The target is an ABM domain-containing protein from Alphaproteobacteria.

Target sequence: MIIVMGKLRIDAAAIEAALPAARKVVAATQQEEGCLQYDYSRDISDPEVFHITERWTSREALGAHLKTPHVAEWIGVLSGMTMKERHIKLYDTDEGEDL

Starting minibinder: NSPISKAKKPENEKMAFFANIFRNFADDAIEEYKRIGRELGGKDPRIKKAAELLVSALGELKESEDKERDEQLAREIIALQVLVVKLEKELANQ

Here is the predicted structure of the unmutated complex.
Amino acid sequence: MIIVMGKLRIDAAAIEAALPAARKVVAATQQEEGCLQYDYSRDISDPEVFHITERWTSREALGAHLKTPHVAEWIGVLSGMTMKERHIKLYDTDEGEDL
Amino acid sequence: NSPISKAKKPENEKMAFFANIFRNFADDAIEEYKRIGRELGGKDPRIKKAAELLVSALGELKESEDKERDEQLAREIIALQVLVVKLEKELANQ
């Protein structure tokens, strides 16, 4: 199983302007085969930060996601924004244990 | 550790970020745009041309060792990908 953990820092006004496009890529990605979770979350303590949480059944499923039209469209939107900070990591792991 | 105040540094780092993503998945992307060119290129010459340019730009990015060229290729790839998405939608509405 693949976990992707991301953090982006972008001007708060730019985040607000991008919300319709963000909701669209999230909705489309959640319909992909092998997508277990795909969430964008605003940081409650910092209006310029949003977090990315993804879970995929396989690295192959993540590779297929990255070549979809909806990701290409979203990258187009992101490329027009000023990104002050970018942090994203991929983890190959098991399903974890319930706490 | 140089302090840098140039307005373009975040933009260059952003394009390098996208270039790295495109490089890491270039083989998958090249396969996809070759398929799009074969399947839709006969229906719209603009799709055929954009797909050919994407295959070429992604291929060059795989071999590139020049940061400025990488950033330029990333800008080109983004613009062409967005164009292909637009043209595919237009074709689907016919």

All structures and binding effects described here come from computation, not from experiment.

## Position 85

If we change V to L at position 85 of the binder, do we lose affinity? Yes, predicted affinity falls. On binder helix 3, leucine keeps valine's contacts with target P69 and E73 and adds A72, but binder K89 loses its salt bridge to E73. That loss may outweigh the added contact, and the starting design remains the current lead.

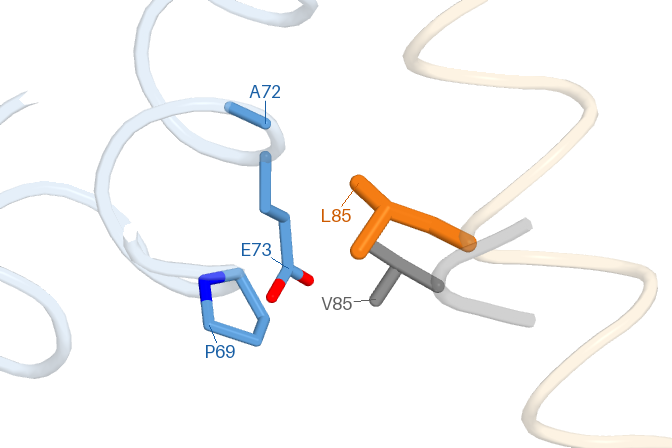
V to L at position 85, with the old side chain gray, the new one orange, and target P69, A72 and E73 blue. Each close-up shows one of several predicted models, with close polar atoms joined by dashes; the discussion ignores those that don't recur across predictions.

## Position 22

True or false: with F to V at position 22, the binder no longer binds as well as the current lead. True, it is predicted to bind far less well. F22, on binder helix 1, rests against target I75, and with valine the complex cannot be modelled reliably. The shorter side chain probably fails to span the gap.

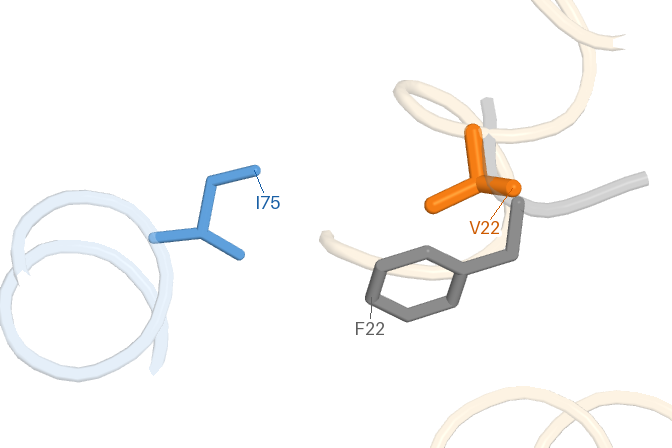
F to V at position 22, beside target I75.

## Position 78

Would a variant with I to T at position 78 bind less well than the current lead? Yes, far less well, by prediction. I78, on binder helix 3, lies against target I75 and S79, whereas the variant finds no convincing placement. A smaller, polar threonine is likely a poor partner for the hydrophobic I75.

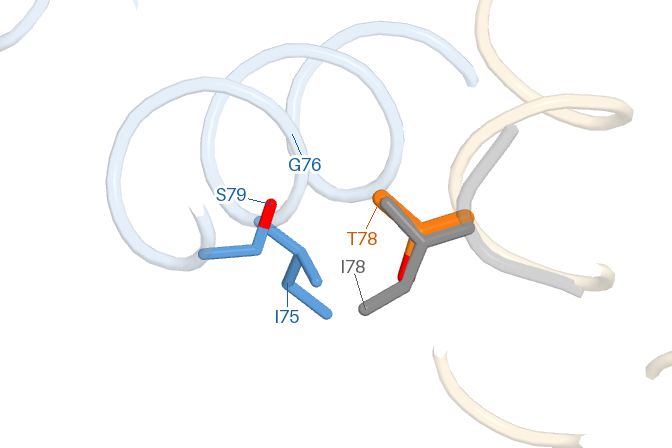
I to T at position 78, laid onto the earlier design's pose, with target I75, G76 and S79.

## Positions 22 and 88

If we combine F to H at position 22 with E to V at position 88, do we lose affinity? Yes, computed affinity drops steeply. Binder F22 meets target I75, and binder E88, on helix 3, only grazes target P69. The variant has no dependable bound structure. Placing polar histidine beside I75 is a plausible cause, though neither substitution is tested alone.

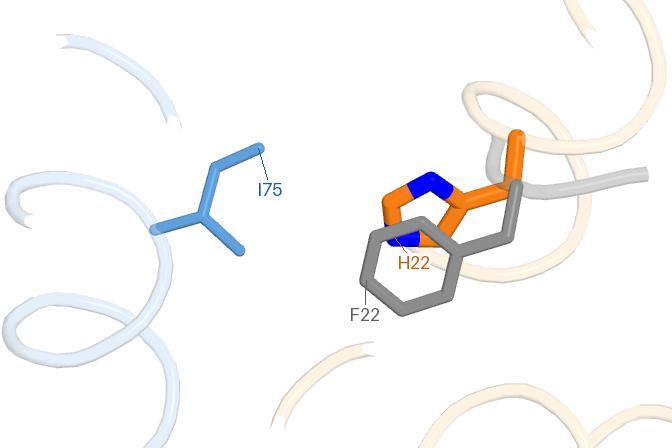
F to H at position 22, next to target I75.

## Position 88

True or false: E to R at position 88 weakens binding relative to the current lead. False; predicted binding improves. Arginine, like glutamate, only brushes target P69, so the contacts do not explain the gain from this charge reversal. The variant becomes the current lead.

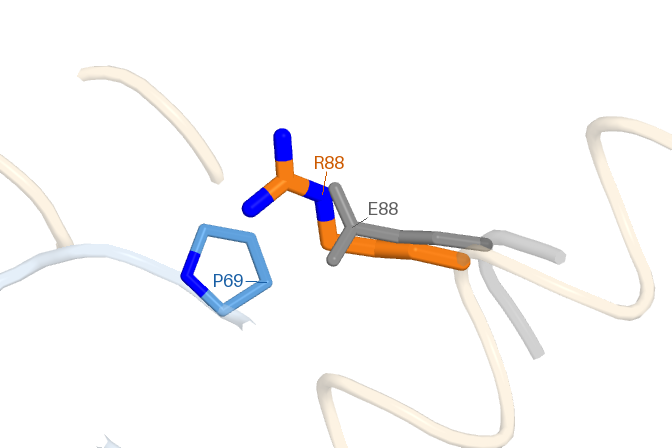
E to R at position 88, near target P69.

## Position 32

Would E to Q at position 32 give a weaker binder than the current lead? Yes, it is expected to be much weaker. On binder helix 1, glutamate sits against target K67. Glutamine keeps that contact and adds a hydrogen bond to the lysine's backbone, while binder F25 loses touch with target R59. A negative charge near the lysine may be worth more than the new bond.

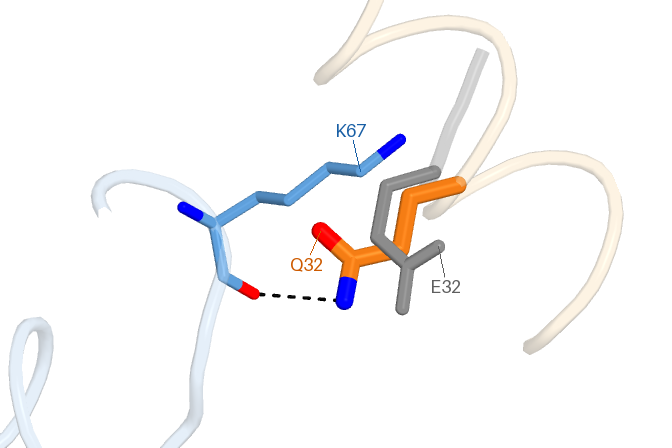
E to Q at position 32, with target K67.

## Positions 18 and 81

If we change F to H at position 18 and Q to V at position 81, does affinity suffer? Yes, the predicted loss is large. Binder F18, on helix 1, nestles among target I75, L78 and S79, while binder Q81, on helix 3, skims target A72. The variant cannot be placed with confidence. Added polarity in a mostly hydrophobic patch may be responsible, but the two effects cannot be separated.

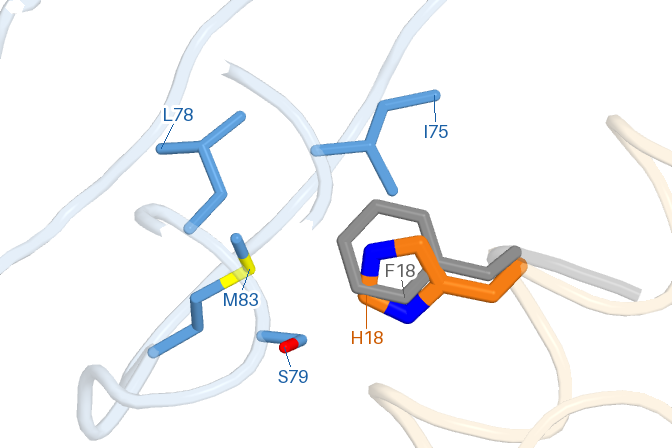
F to H at position 18, laid onto the earlier design's pose, with target I75, L78, S79 and M83.

## Positions 10 and 37

True or false: with P to E at position 10 and G to N at position 37, binding falls below that of the current lead. False; it is modelled as stronger. Binder P10 just reaches target R86, and E10 lightly touches both R86 and T82. Position 37 has no lasting target contact before or after. Elsewhere, binder N24 gains a backbone hydrogen bond to target R59.

Both substitutions lie in helix 1, and replacing proline and glycine may steady it, although neither can be credited alone. Both join R88 in the current lead.

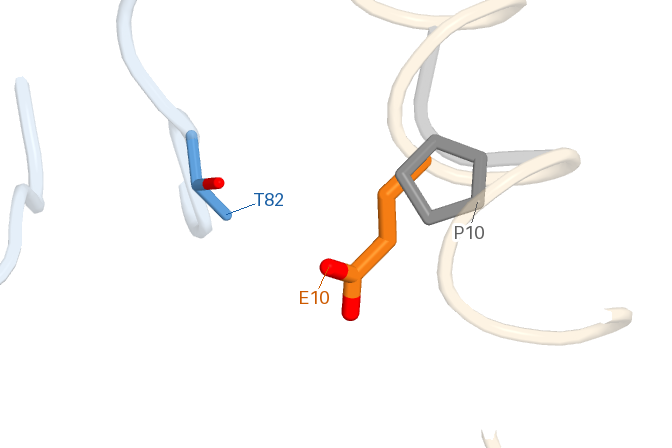
P to E at position 10, near target T82.

## Position 88 again

Would the variant with R to G at position 88 bind less well than the current lead? No, it is predicted to bind about as well. Glycine gives up arginine's faint contact with target P69, which suggests that the earlier gain owes more to removing glutamate than to adding arginine. The current lead keeps R88.

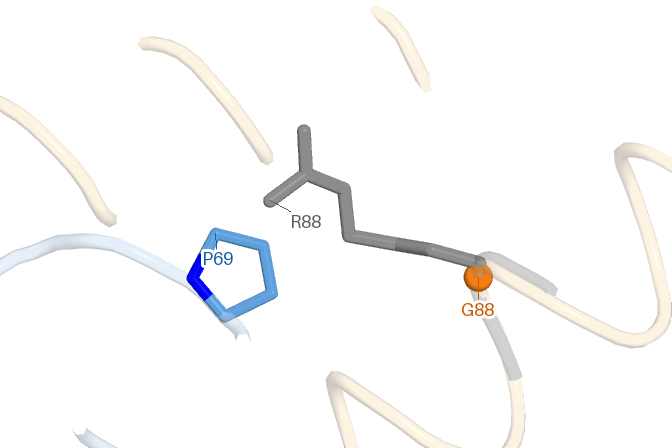
R to G at position 88, near target P69.

## Position 25

If we change F to L at position 25, do we lose affinity? Yes, modelled affinity falls sharply. From binder helix 1, F25 spreads across target R59, L62, G63 and L66, and with leucine no trustworthy binding arrangement emerges. Hydrophobicity alone seems insufficient here, perhaps because this surface needs a broad, flat ring.

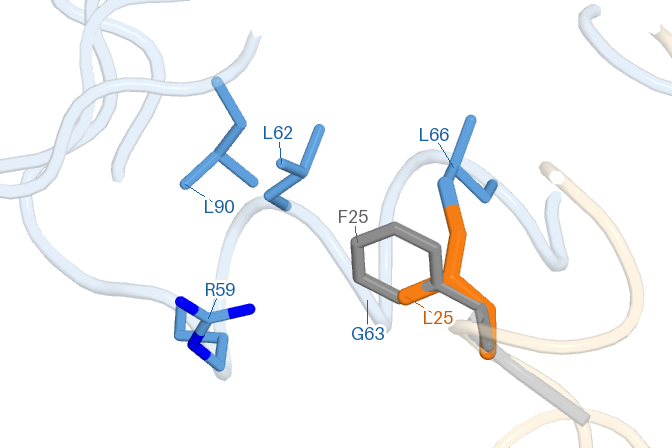
F to L at position 25, with target R59, L62, G63, L66 and L90.

## Positions 17 and 82

True or false: F to A at position 17 plus V to E at position 82 leaves the binder weaker than the current lead. True, and by a wide predicted margin. Binder F17, on helix 1, leans on target R86 and I88, while binder V82, on helix 3, lightly meets target A72 and G76. How the variant would sit is uncertain. Losing the ring, adding a charge at the interface, or both could be the cause.

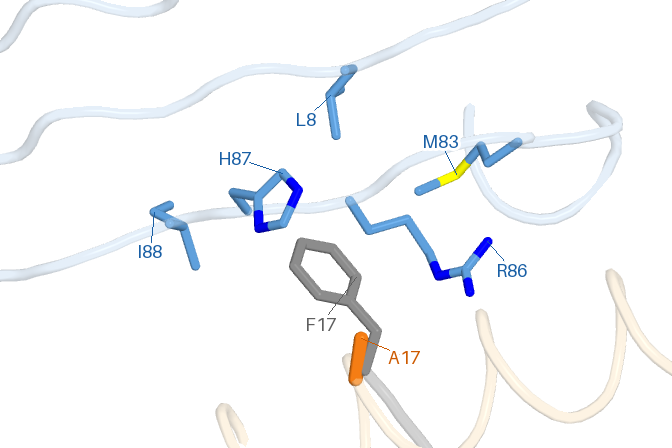
F to A at position 17, laid onto the earlier design's pose, with target L8, M83, R86, H87 and I88.

## Position 81

Would Q to M at position 81 bind less well than the current lead? No, computed binding is about the same. Methionine sits more fully against target A72 than glutamine does. However, binder N24 loses its hydrogen bond to target R59, and binder V85 parts from target E73. The gain and losses may cancel, and Q81 stays.

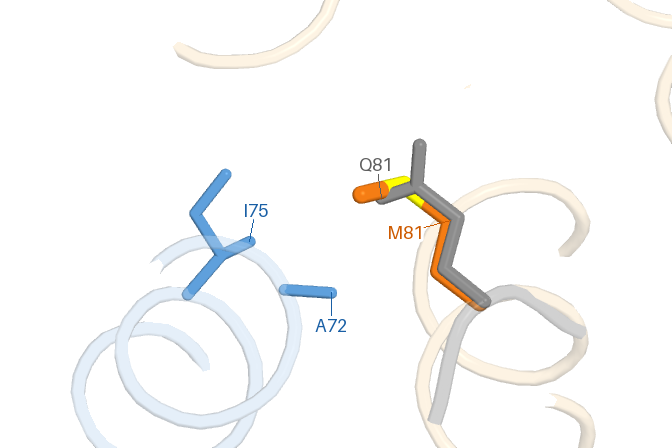
Q to M at position 81, with target A72 and I75.

## Position 29

If we change A to Y at position 29, do we lose affinity? No, we are predicted to gain it. Alanine, on binder helix 1, makes no consistent contact, while tyrosine reaches target L66 and K67. Its ring probably covers the leucine and the lysine's hydrocarbon stem, extending the patch held by binder F25. Y29 enters the current lead.

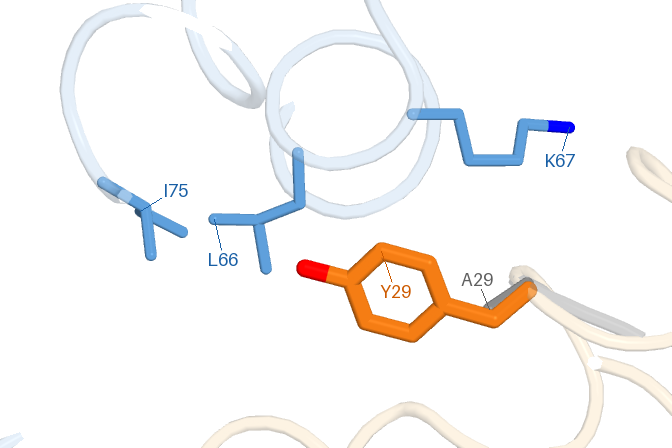
A to Y at position 29, with target L66, K67 and I75.

## Position 24

True or false: with N to Y at position 24, the binder no longer matches the current lead. False; it is expected to bind about as well. This helix 1 position trades a backbone hydrogen bond to target R59 for contact with target L90, while binder F25 loses target G63. The exchange appears roughly even, and N24 is retained.

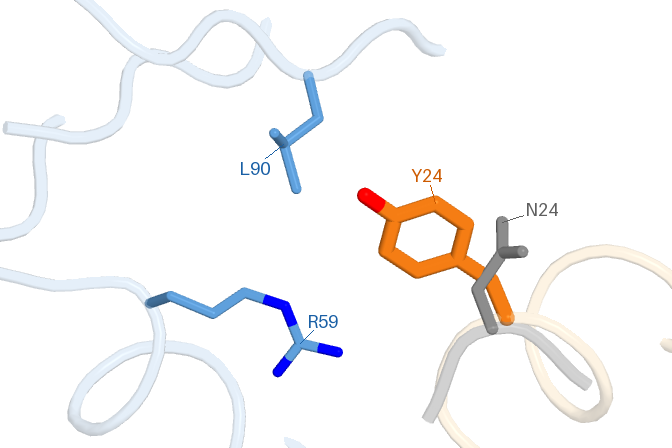
N to Y at position 24, with target R59 and L90.

## Positions 18 and 82

Would a variant with F to L at position 18 and V to S at position 82 bind less well than the current lead? Yes, predicted binding is weaker. Binder F18 contacts target I75, L78, S79 and M83, of which leucine keeps only S79. Binder S82 keeps valine's light touch on target G76 but loses A72. The missing hydrophobic contacts at position 18 are a likely cause, though serine may contribute.

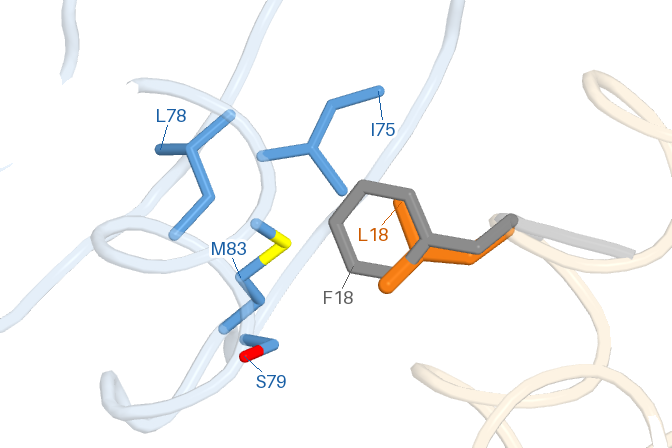
F to L at position 18, with target I75, L78, S79 and M83.

## Position 22 again

If we now make F to V at position 22 in the current lead, do we lose affinity? Yes, the computed loss is again large. Valine fails to hold phenylalanine's contact with target I75. Binder I21 gains a contact with target I88, which apparently does not compensate.

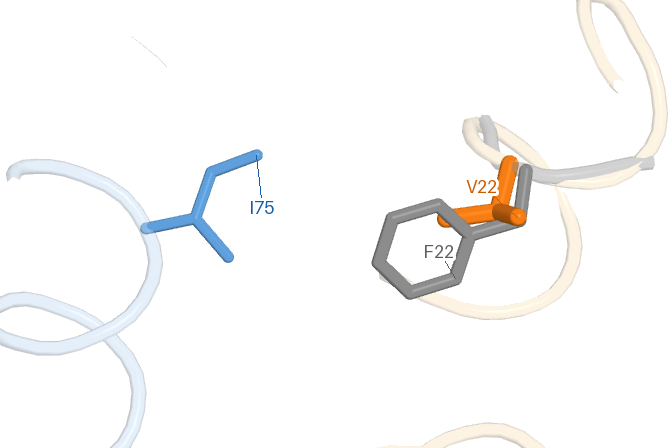
F to V at position 22, beside target I75.

## Position 85 again

True or false: with V to W at position 85, the binder falls short of the current lead. True, it is predicted to bind less well. Tryptophan contacts target P69 and E73 just as valine does. Binder K89 no longer sits near the like charge of target K24, but it also loses its salt bridge to E73. As with leucine, extra bulk seems to disturb that pairing, and V85 stays.

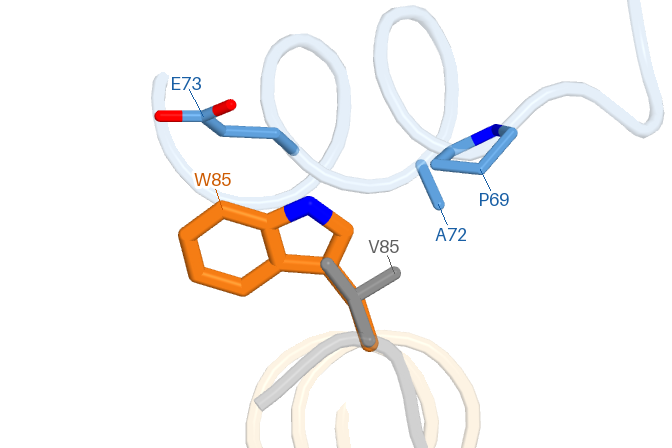
V to W at position 85, with target P69, A72 and E73.

## What the target wants

The best design carries P to E at position 10, A to Y at position 29, G to N at position 37 and E to R at position 88. It is predicted to bind far better than the starting design, through a confidently modelled interface.

Its sequence: NSPISKAKKEENEKMAFFANIFRNFADDYIEEYKRINRELGGKDPRIKKAAELLVSALGELKESEDKERDEQLAREIIALQVLVVKLRKELANQ

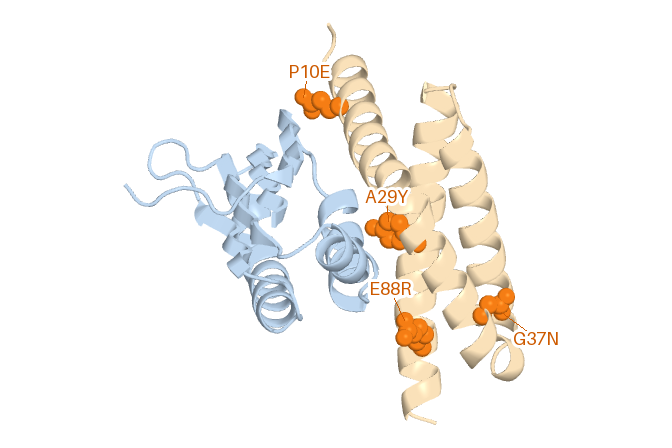
The final complex, with the target pale blue, the binder pale orange, and side chains that differ from the start as orange spheres.

The predictions favor a row of aromatic side chains along binder helix 1: F17 against target R86 and I88, F18 and F22 around target I75, F25 across the target helix from R59 to L66, and Y29 on target L66 and K67. Polar contacts flank this row. Binder E13 pairs with target R86, binder K14 hydrogen-bonds to the backbone of target S79 and M81, and binder position 32 prefers glutamate to glutamine beside target K67.

On binder helix 3, the predictions favor hydrophobic I78 against target I75, a compact V85 that leaves binder K89 paired with target E73, and arginine or glycine over glutamate at position 88. They argue against shrinking the phenylalanines, putting polar side chains against target I75, neutralizing binder E32 or enlarging binder V85.